Student: The target is a fibronectin type-III domain-containing protein from Nematostella vectensis, possibly just one domain of it: MPTASPREPVSLLPPPKPNASIAVVQNGIVLSWNMNLDSVHEQIDNYELFACQDGTEASTPSIMWKKIGVVKALPLPMACTLTQFSSGSCYKFAVRAVDTRAREGPFSDPCVITLKK
The starting binder is a nanobody: QVQLVESGGGLAKPGGSLRLSCVATGTIWGIATMGWYRQAPGKDRELVAEIFVLGQTNYADSVKGRFTISRDDAKNAVYLQMSDLKSEDTAVYYCNIKTTLASRGRARDPDYWGQGTRVTVSS

Co-folded model of the target and the binder:
């Protein structure tokens, strides 16, 4: 009763850390991100966007951070125009990828922006 | 497919209260601003209240201090607590969710509306 074991398939890597940036535009702010994806990574299903408000509490992001939305993955680089944030406030944003195997990658470094009145 | 279902409308006396609820079915992609609009007979639809994803609110002057908007993102729900109701609050109230989707460039952002719930305030 000989049986050959199947060759172990190569496991694709979970998502890498995104590189995120933020800029002020005429009608709000634009959060943009890219990633170093290649054939060794599993396909990305979506991105989770997080934000907090308050520059004095930037060192404790889990206390003030909230998931503000989930966006379906599109070809990189990606951008999201945000119009929901008040002038005169300081905001931080972070992004992480989720692959098609539901594995969550590390968060981007936080992007900081202060919206002037 | 996203559908918004409003409830909580009805008849109230002046000075009374009603609580409107709106629950979205399906998955809302993107970053959502939730709100309530109203349209009285013979008038244009107007914003009543909106609430942003981090909780900041915006109210029409005519309802400030009397109405309170809130959201529950775990339930994809938005609520309008209406107090000190007046006859001029009589209208059909519409739930609205505006989303911002990510794109590689500019894209049209989906805008969802409920079918409306009637509020009548009369003595």
């Amino acid at each position: 009763m000989p049986t050959a074991s199947p060759r172990e398939p190569v496991s694709l890597l979970p998502p890498p850390k995104p590189n995120a940036s933020i800029a002020v535009v005429q009608n709000g702010i634009v959060l943009s991100w890219n990633m170093n994806l290649d054939s060794v990574h599993e396909q990305i299903d979506n991105y989770e966007l997080f934000a907090c408000q308050d520059g004095t509490e930037a060192s404790t992001p889990s206390i003030m951070w909230k998931k503000i939305g989930v966006v379906k993955a599109l070809p990189l680089p990606m951008a999201c125009t945000l119009t929901q944030f008040s002038s005169g406030s300081c905001y931080k944003f972070a992004v992480r990828a989720v692959d098609t195997r539901a594995r969550e990658g590390p968060f981007s470094d936080p992007c900081v922006i202060t919206l002037k009145k | 497919q996203v559908q918004l279902v409003e409830s909580g409308g009805g008849l109230a006396k002046p000075g009374g209260s009603l609580r409107l609820s709106c629950v979205a079915t399906g998955t809302i992609w993107g970053i959502a601003t939730m709100g309530w609009y109203r349209q009285a007979p013979g008038k244009d639809r107007e914003l009543v209240a909106e609430i942003f994803v981090l909780g900041q609110t915006n109210y029409a002057d005519s309802v400030k201090g009397r109405f309170t908007i809130s959201r529950d993102d775990a339930k994809n729900a938005v609520y309008l607590q209406m107090s000190d109701l007046k006859s001029e609050d009589t209208a059909v109230y519409y739930c609205n969710i505006k989303t911002t989707l990510a794109s590689r460039g500019r894209a049209r952002d989906p805008d969802y509306w409920g079918q409306g719930t009637r509020v009548t305030v009369s003595s």
Where do they meet?

Tutor: Along target strands carrying I68 to K72 and M78 to L82, and at loop residues including P75 and Q84 to S86. The binder's CDR1 lies against target I68 and V70, CDR2 reaches toward target F85 and Y91, and CDR3 runs beside target A79. Numbering is sequential along each chain, with no antibody scheme. All structures and outcomes here come from a prediction model, so real binding may differ.

Student: Take I31L+A32F, in CDR1. Binder I31 contacts target L49, I68 and L82, with a backbone hydrogen bond to Q84, while A32 grazes I68 and Q84. Is this mutant worth keeping?

Tutor: No, predicted binding falls sharply. L31 touches target G69 but loses L49 and the Q84 bond, and F32 finds no stable partner. Either leucine's shape or phenylalanine's bulk could be responsible.

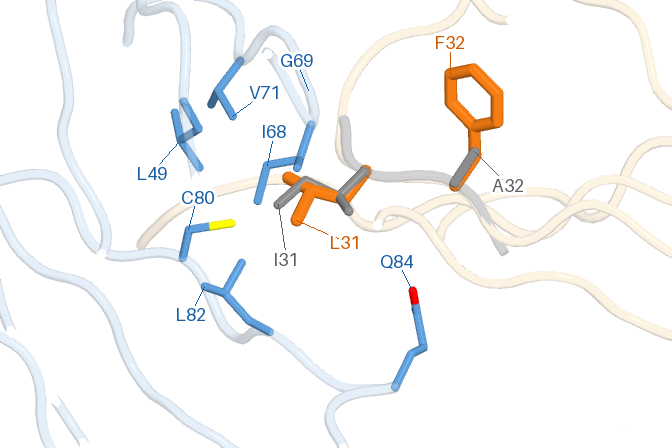
I31L+A32F near target L49, I68, L82 and Q84, with old side chains gray, new ones orange and target residues blue. These views use one predicted model apiece and draw its polar contacts as dashes; the discussion ignores those that don't recur across predictions.

Student: How does V53P+S103N alter the interaction? In CDR2, V53 touches target I68 and its backbone bonds to K66 and Q84. In CDR3, S103 pairs backbones with target A79.

Tutor: The predicted interaction is enhanced, making this the best design so far. P53 trades its bond to target Q84 for packing against it. N103 keeps the pairing, bonds again to target A79 and contacts L74 and M78. Binder Q56 and T100 gain bonds to target Q53 and Q84, while R104 loses one to P75. Proline may stiffen its loop, and asparagine's amide suits exposed backbone, but either edit could account for the gain.

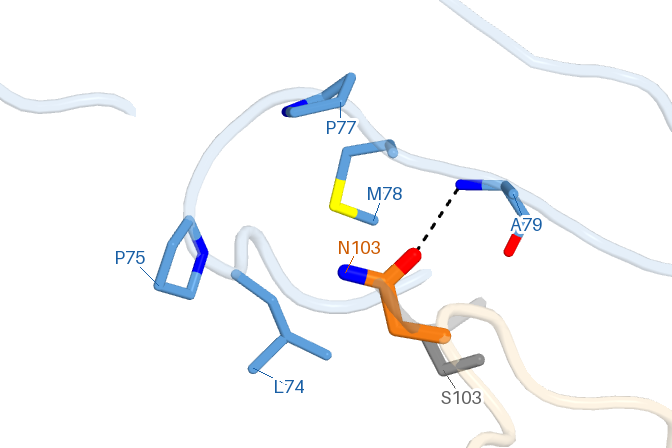
S103N beside target L74, M78 and A79.

Student: What does P53T+L101M do to binding strength? P53 rests on target I68 and Q84, and L101, in CDR3, brushes C80.

Tutor: Predicted strength decreases. T53 no longer rests on target Q84, binder I31 and Q56 each lose a hydrogen bond, and M101 remains peripheral. Proline's ring may have helped position the neighboring residues.

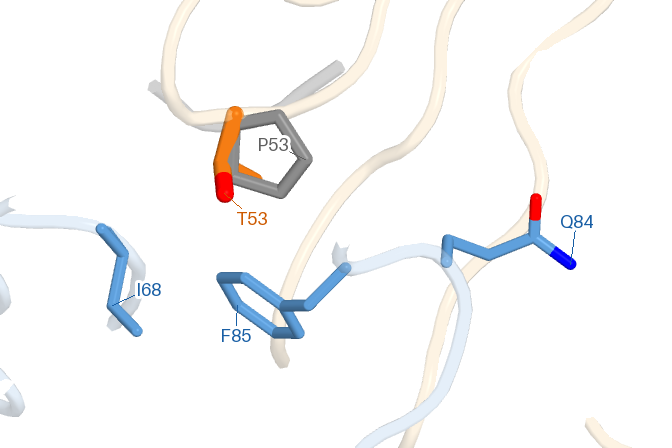
P53T near target I68, Q84 and F85.

Student: Would I31L+N103Y be worth adopting? I31 sits among target L49, I68 and L82, and N103 against L74, M78 and A79.

Tutor: No, binding is expected to decline. L31 again loses target L49 and the Q84 bond, suggesting leucine branches in the wrong place for this spot. Y103 also gives up target M78 and the extra A79 bond.

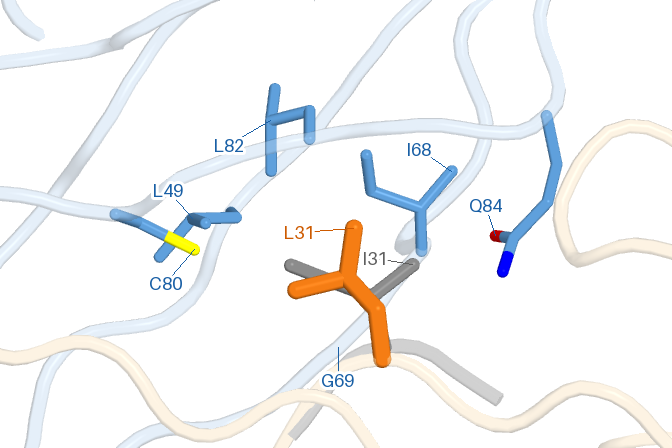
I31L among target L49, I68, L82 and Q84.

Student: How does F52L+T100D change the interaction? F52, in CDR2, leans on target Q84, and T100, in CDR3, hydrogen-bonds to it.

Tutor: The modelled interaction is diminished. Yet L52 still meets target Q84, D100 adds contacts with L82 and T83, and binder T33 gains bonds to Q84. These contacts don't explain the decline, though partly burying aspartate's charge could be costly.

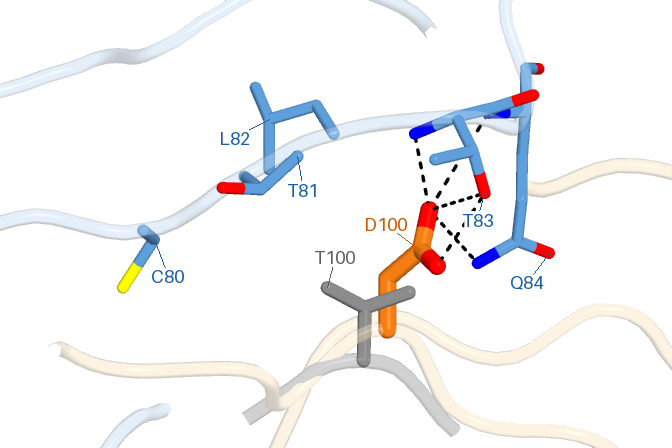
T100D beside target L82, T83 and Q84.

Student: What is the impact of G30M+L54I? G30, in CDR1, pairs backbones with target V70. L54, in CDR2, nestles among target A51, I63, K66, I68, F85 and Y91.

Tutor: Predicted strength drops steeply. M30 keeps the pairing, but binder W29 loses target V71 and I31 its Q84 bond. I54 gains target C52 while losing I63 and K66. Methionine may crowd CDR1, or isoleucine may fit this largely hydrophobic pocket poorly.

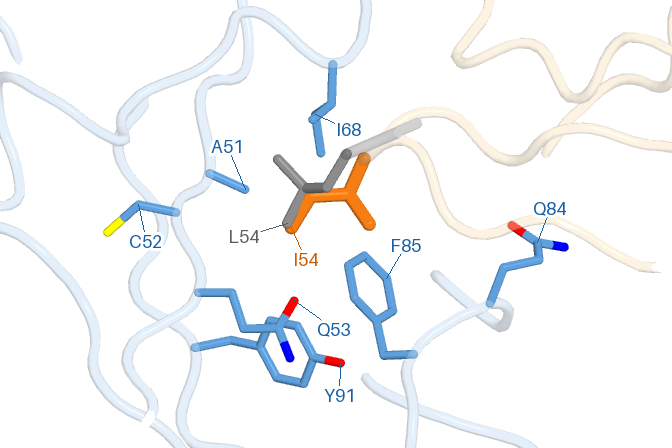
L54I among target A51, C52, I68, F85 and Y91.

Student: Is W29Y+Q56F a useful change? W29, in CDR1, covers target V70, V71 and K72, and Q56, in CDR2, bonds to target Q53.

Tutor: No, computed binding declines. Y29 misses target V71, while F56 exchanges the hydrogen bond for packing against target Q53, I63 and Y91. That added surface apparently cannot offset a smaller ring or a lost polar partner.

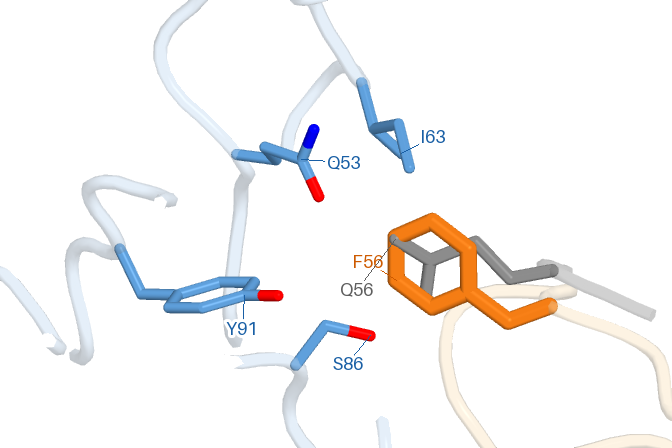
Q56F near target Q53, I63 and Y91.

Student: And W29D+N103I, replacing the ring on target V70 to K72 and the amide beside A79?

Tutor: The predicted interaction is greatly diminished. D29 retains only target K72, bonding to its backbone. I103 shifts to target V71 and C80, losing the A79 pairing, and several binder contacts with target Q84 vanish. Both edits probably mismatch their surroundings, putting charge beside valines and hydrocarbon beside polar backbone.

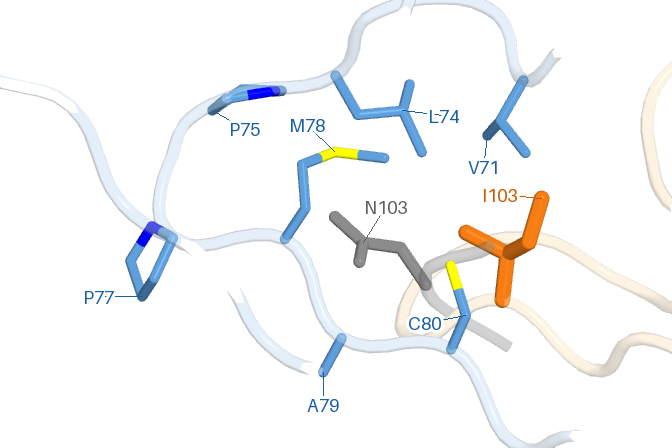
N103I near target V71, A79 and C80.

Student: What about binding strength with L54T+L101G? L54 fills the pocket by target F85 and Y91, whereas L101 just skims C80.

Tutor: It is predicted to fall a long way. Of those pocket residues, T54 touches only target F85, and G101 stays marginal. Threonine seems too small and polar for the pocket, though glycine could also loosen CDR3.

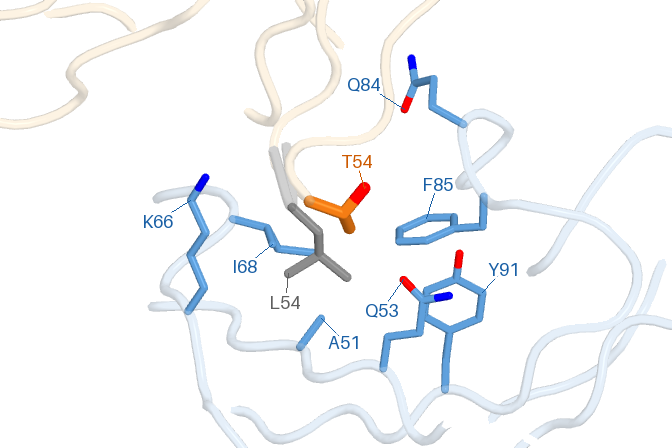
L54T near target I68, F85 and Y91.

Student: Should we keep G30A+G55L? G30 has its backbone bond to target V70, and G55, in CDR2, has no lasting contact.

Tutor: No, expected binding is much weaker. A30 keeps the bond and L55 reaches target K66, but binder W29 loses target V71 and I31 its Q84 bond, as with G30M+L54I. Even a methyl group may disturb CDR1, although either glycine could be needed for its loop's shape.

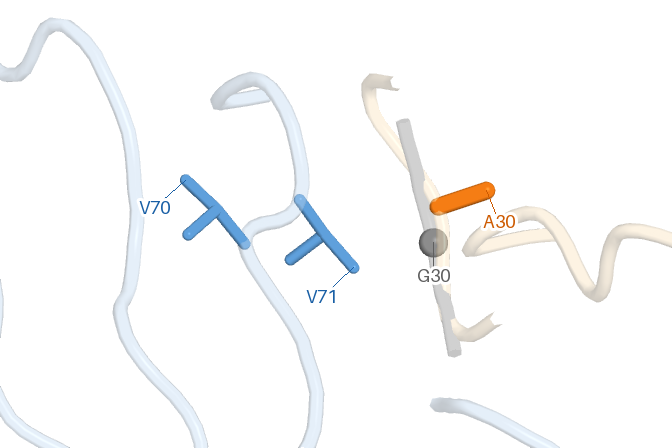
G30A beside target V70 and V71.

Student: How does W29V+T99E affect the interaction? W29 spans target V70 to K72, while T99, in CDR3, has no regular target partner.

Tutor: The modelled interaction is severely diminished, and the binder's placement is too uncertain for contacts to be read. Losing the broad ring or adding a charge might be the cause.

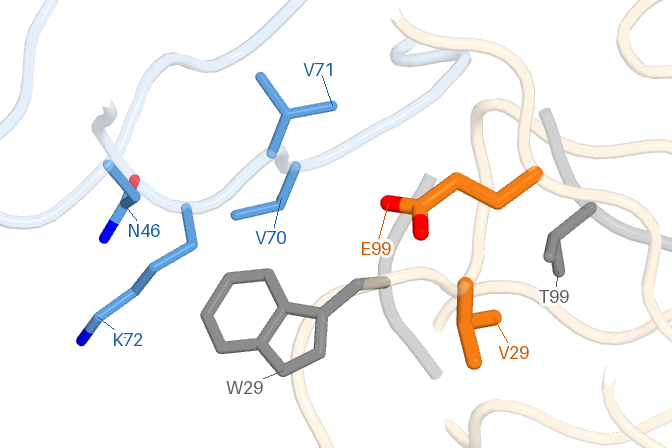
W29V+T99E with target N46, V70, V71 and K72.

Student: What does G30H+N103K do to binding strength? Those positions pair backbones with target V70 and A79, respectively.

Tutor: Predicted strength decreases greatly. Both pairings disappear: H30 only grazes target I68 to V70, and K103 has no stable contact. These larger side chains plausibly keep the loops from lying close to the target strands.

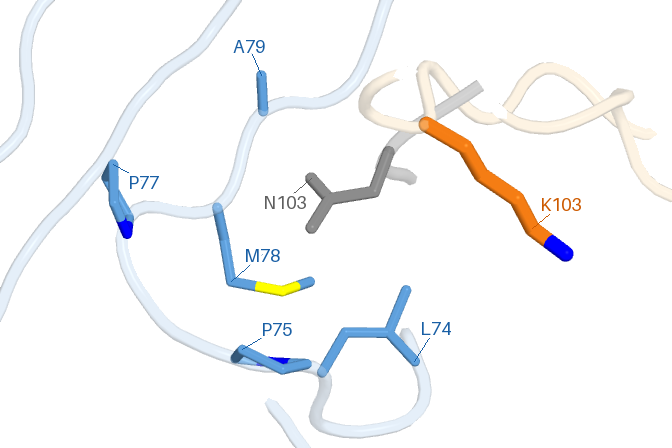
N103K near target L74, M78 and A79.

Student: Would I31V+F52Q be worth keeping? I31 touches target L49, I68 and L82 and bonds to Q84, which F52 lies against.

Tutor: Yes, predicted binding improves, and this becomes the best design so far. V31 loses target L49 but keeps the rest, and Q52 still meets target Q84. Binder L54 gains target C52 and A102 gains C80, while Q56 lets go of target Q53. Valine preserves isoleucine's branching next to the backbone, and glutamine suits a polar neighbor. Either might let the loops settle closer.

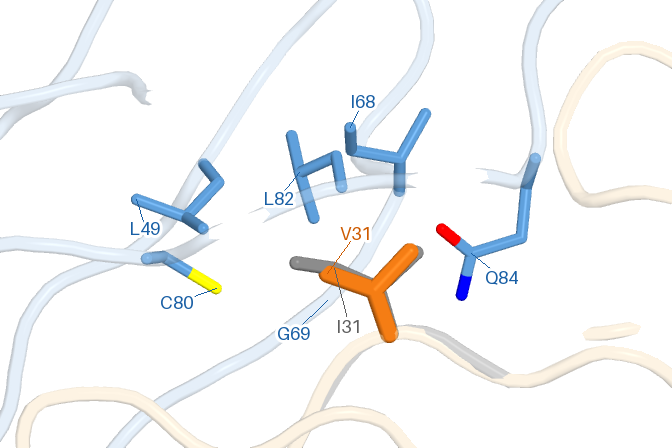
I31V among target L49, I68, L82 and Q84.

Student: On that design, how does W29Y+G30Y alter the interaction? W29 contacts target N46 and V70 to K72, and G30 pairs with V70.

Tutor: The computed interaction is much diminished. Y30 keeps the pairing, but Y29 loses target N46 and V71. Despite new CDR2 contacts, binder N103 also loses bonds it now makes to target P75 and P77. A change in CDR1 may therefore unsettle CDR3.

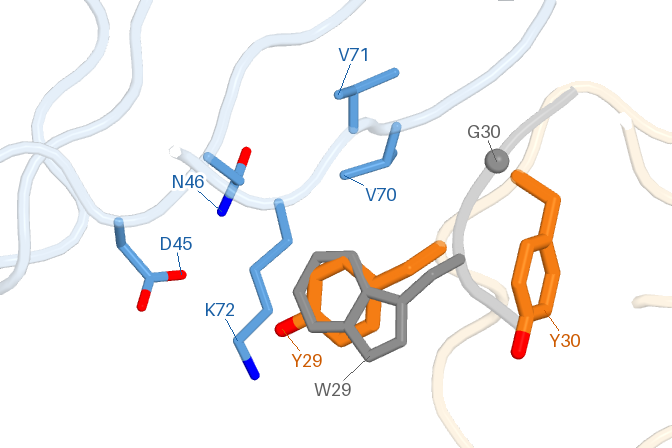
W29Y+G30Y near target N46, V70, V71 and K72.

Student: What is the impact of Q56L+N103F? Q56 now bonds to target S86. N103 touches target L74 and M78 and bonds to the backbone of P75, P77 and A79.

Tutor: Expected strength decreases. L56 merely rests on target S86, and F103 retains only the backbone pairing with A79. Neither new side chain can hydrogen-bond, which probably explains the loss.

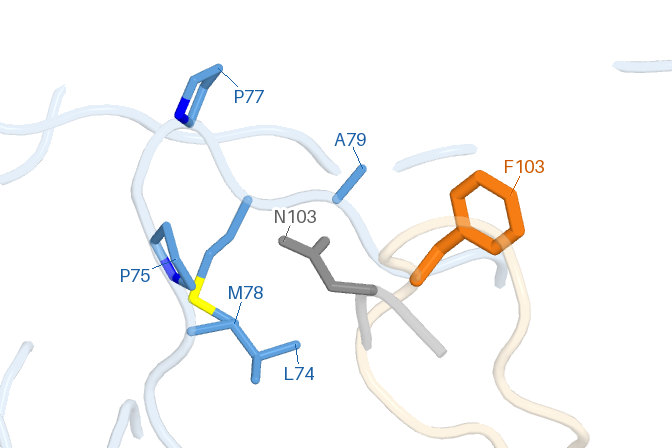
N103F near target P75, P77 and A79.

Student: Is G30R+V31I worth adopting? G30 pairs with target V70, and V31 engages I68, L82 and Q84.

Tutor: No, predicted binding declines sharply, with no reliable binding position. Earlier designs accommodate isoleucine here, so arginine's bulk and charge are the likelier problem.

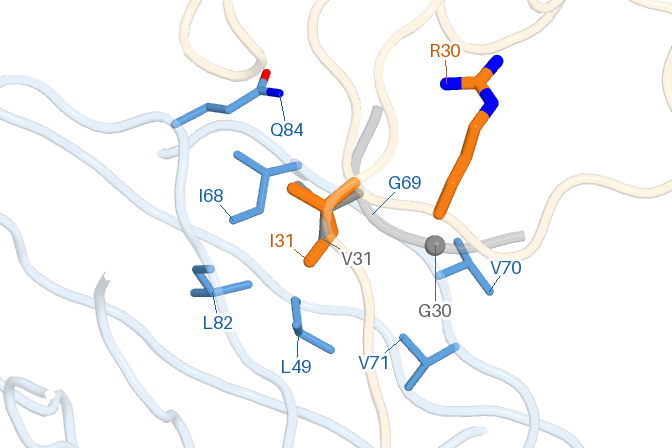
G30R+V31I with target I68, V70, L82 and Q84.

Student: How does T100V+N103F change the interaction? T100 bonds to target Q84, and N103 to the backbone of P75, P77 and A79.

Tutor: The modelled interaction is diminished. V100 only skims target C80 to Q84, and F103 again holds just the A79 pairing. Valine resembles threonine in shape, so its missing hydroxyl may matter, but N103F alone could explain the decline.

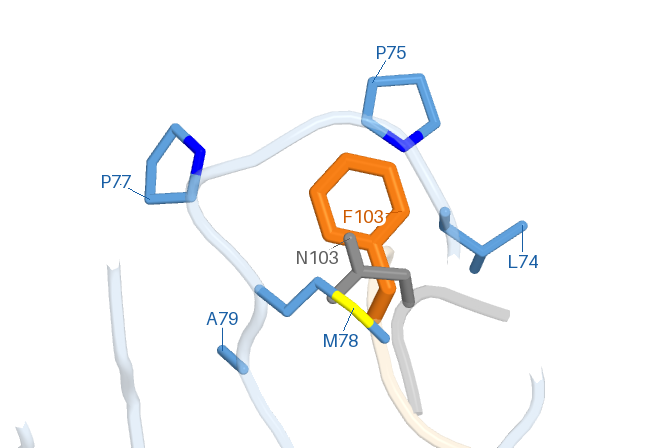
N103F beside target L74, P75, P77 and A79.

Student: What happens to binding strength with G30R+L54G? G30 lies against target V70, and L54 occupies the pocket by I68, F85 and Y91.

Tutor: Predicted strength plunges, and no dependable arrangement emerges. Glycine would leave the pocket empty, while arginine may crowd the V70 strand.

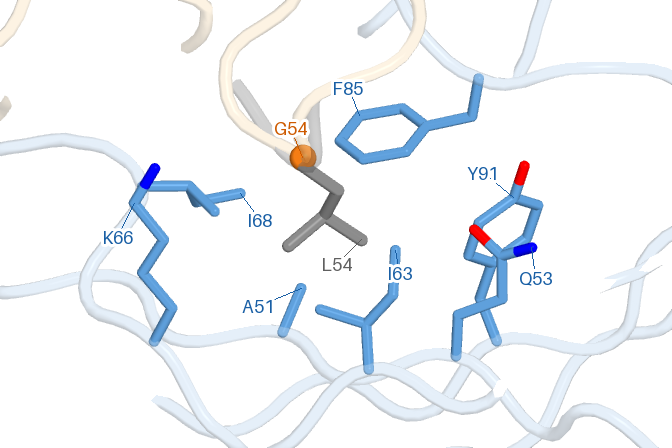
L54G laid onto the earlier design's pose, near target I68, F85 and Y91.

Student: Which design comes out best overall?

Tutor: The one carrying I31V+F52Q+V53P+S103N, predicted to bind far better than the start, with a confidently modelled interface: QVQLVESGGGLAKPGGSLRLSCVATGTIWGVATMGWYRQAPGKDRELVAEIQPLGQTNYADSVKGRFTISRDDAKNAVYLQMSDLKSEDTAVYYCNIKTTLANRGRARDPDYWGQGTRVTVSS

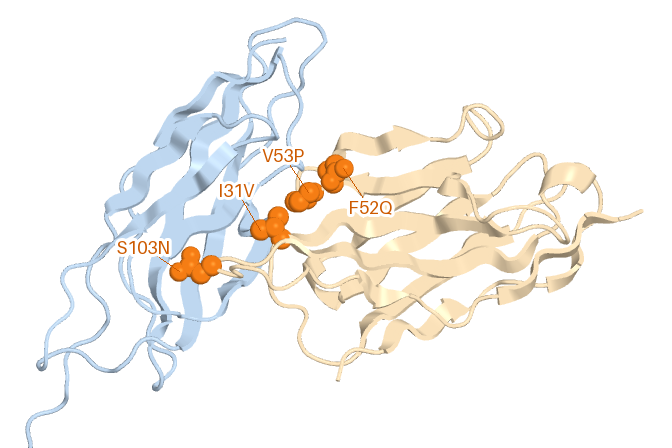
The final complex, with the target pale blue, the binder pale orange and side chains that differ from the start as orange spheres.

Student: So what does this target want from a binder?

Tutor: The predictions favor a broad tryptophan at binder position 29 over target V70 to K72, glycine at 30 against V70, and a small branched hydrophobe, valine, at 31 by I68 and L82. In CDR2 they favor glutamine at 52 and proline at 53 beside target Q84, with leucine at 54 filling the pocket by F85 and Y91. Polar partners complete the interface: binder Q56 for target S86, T100 for Q84, N103 for the backbone of P75, P77 and A79, and framework D73, never edited, for a salt bridge with K66.

They disfavor any side chain tried at 30, smaller residues at 29 or 54, leucine at 31, and hydrophobic or charged replacements for those neutral polar partners. Because the edits come in pairs, these preferences are inferences, firmest where several mutants agree.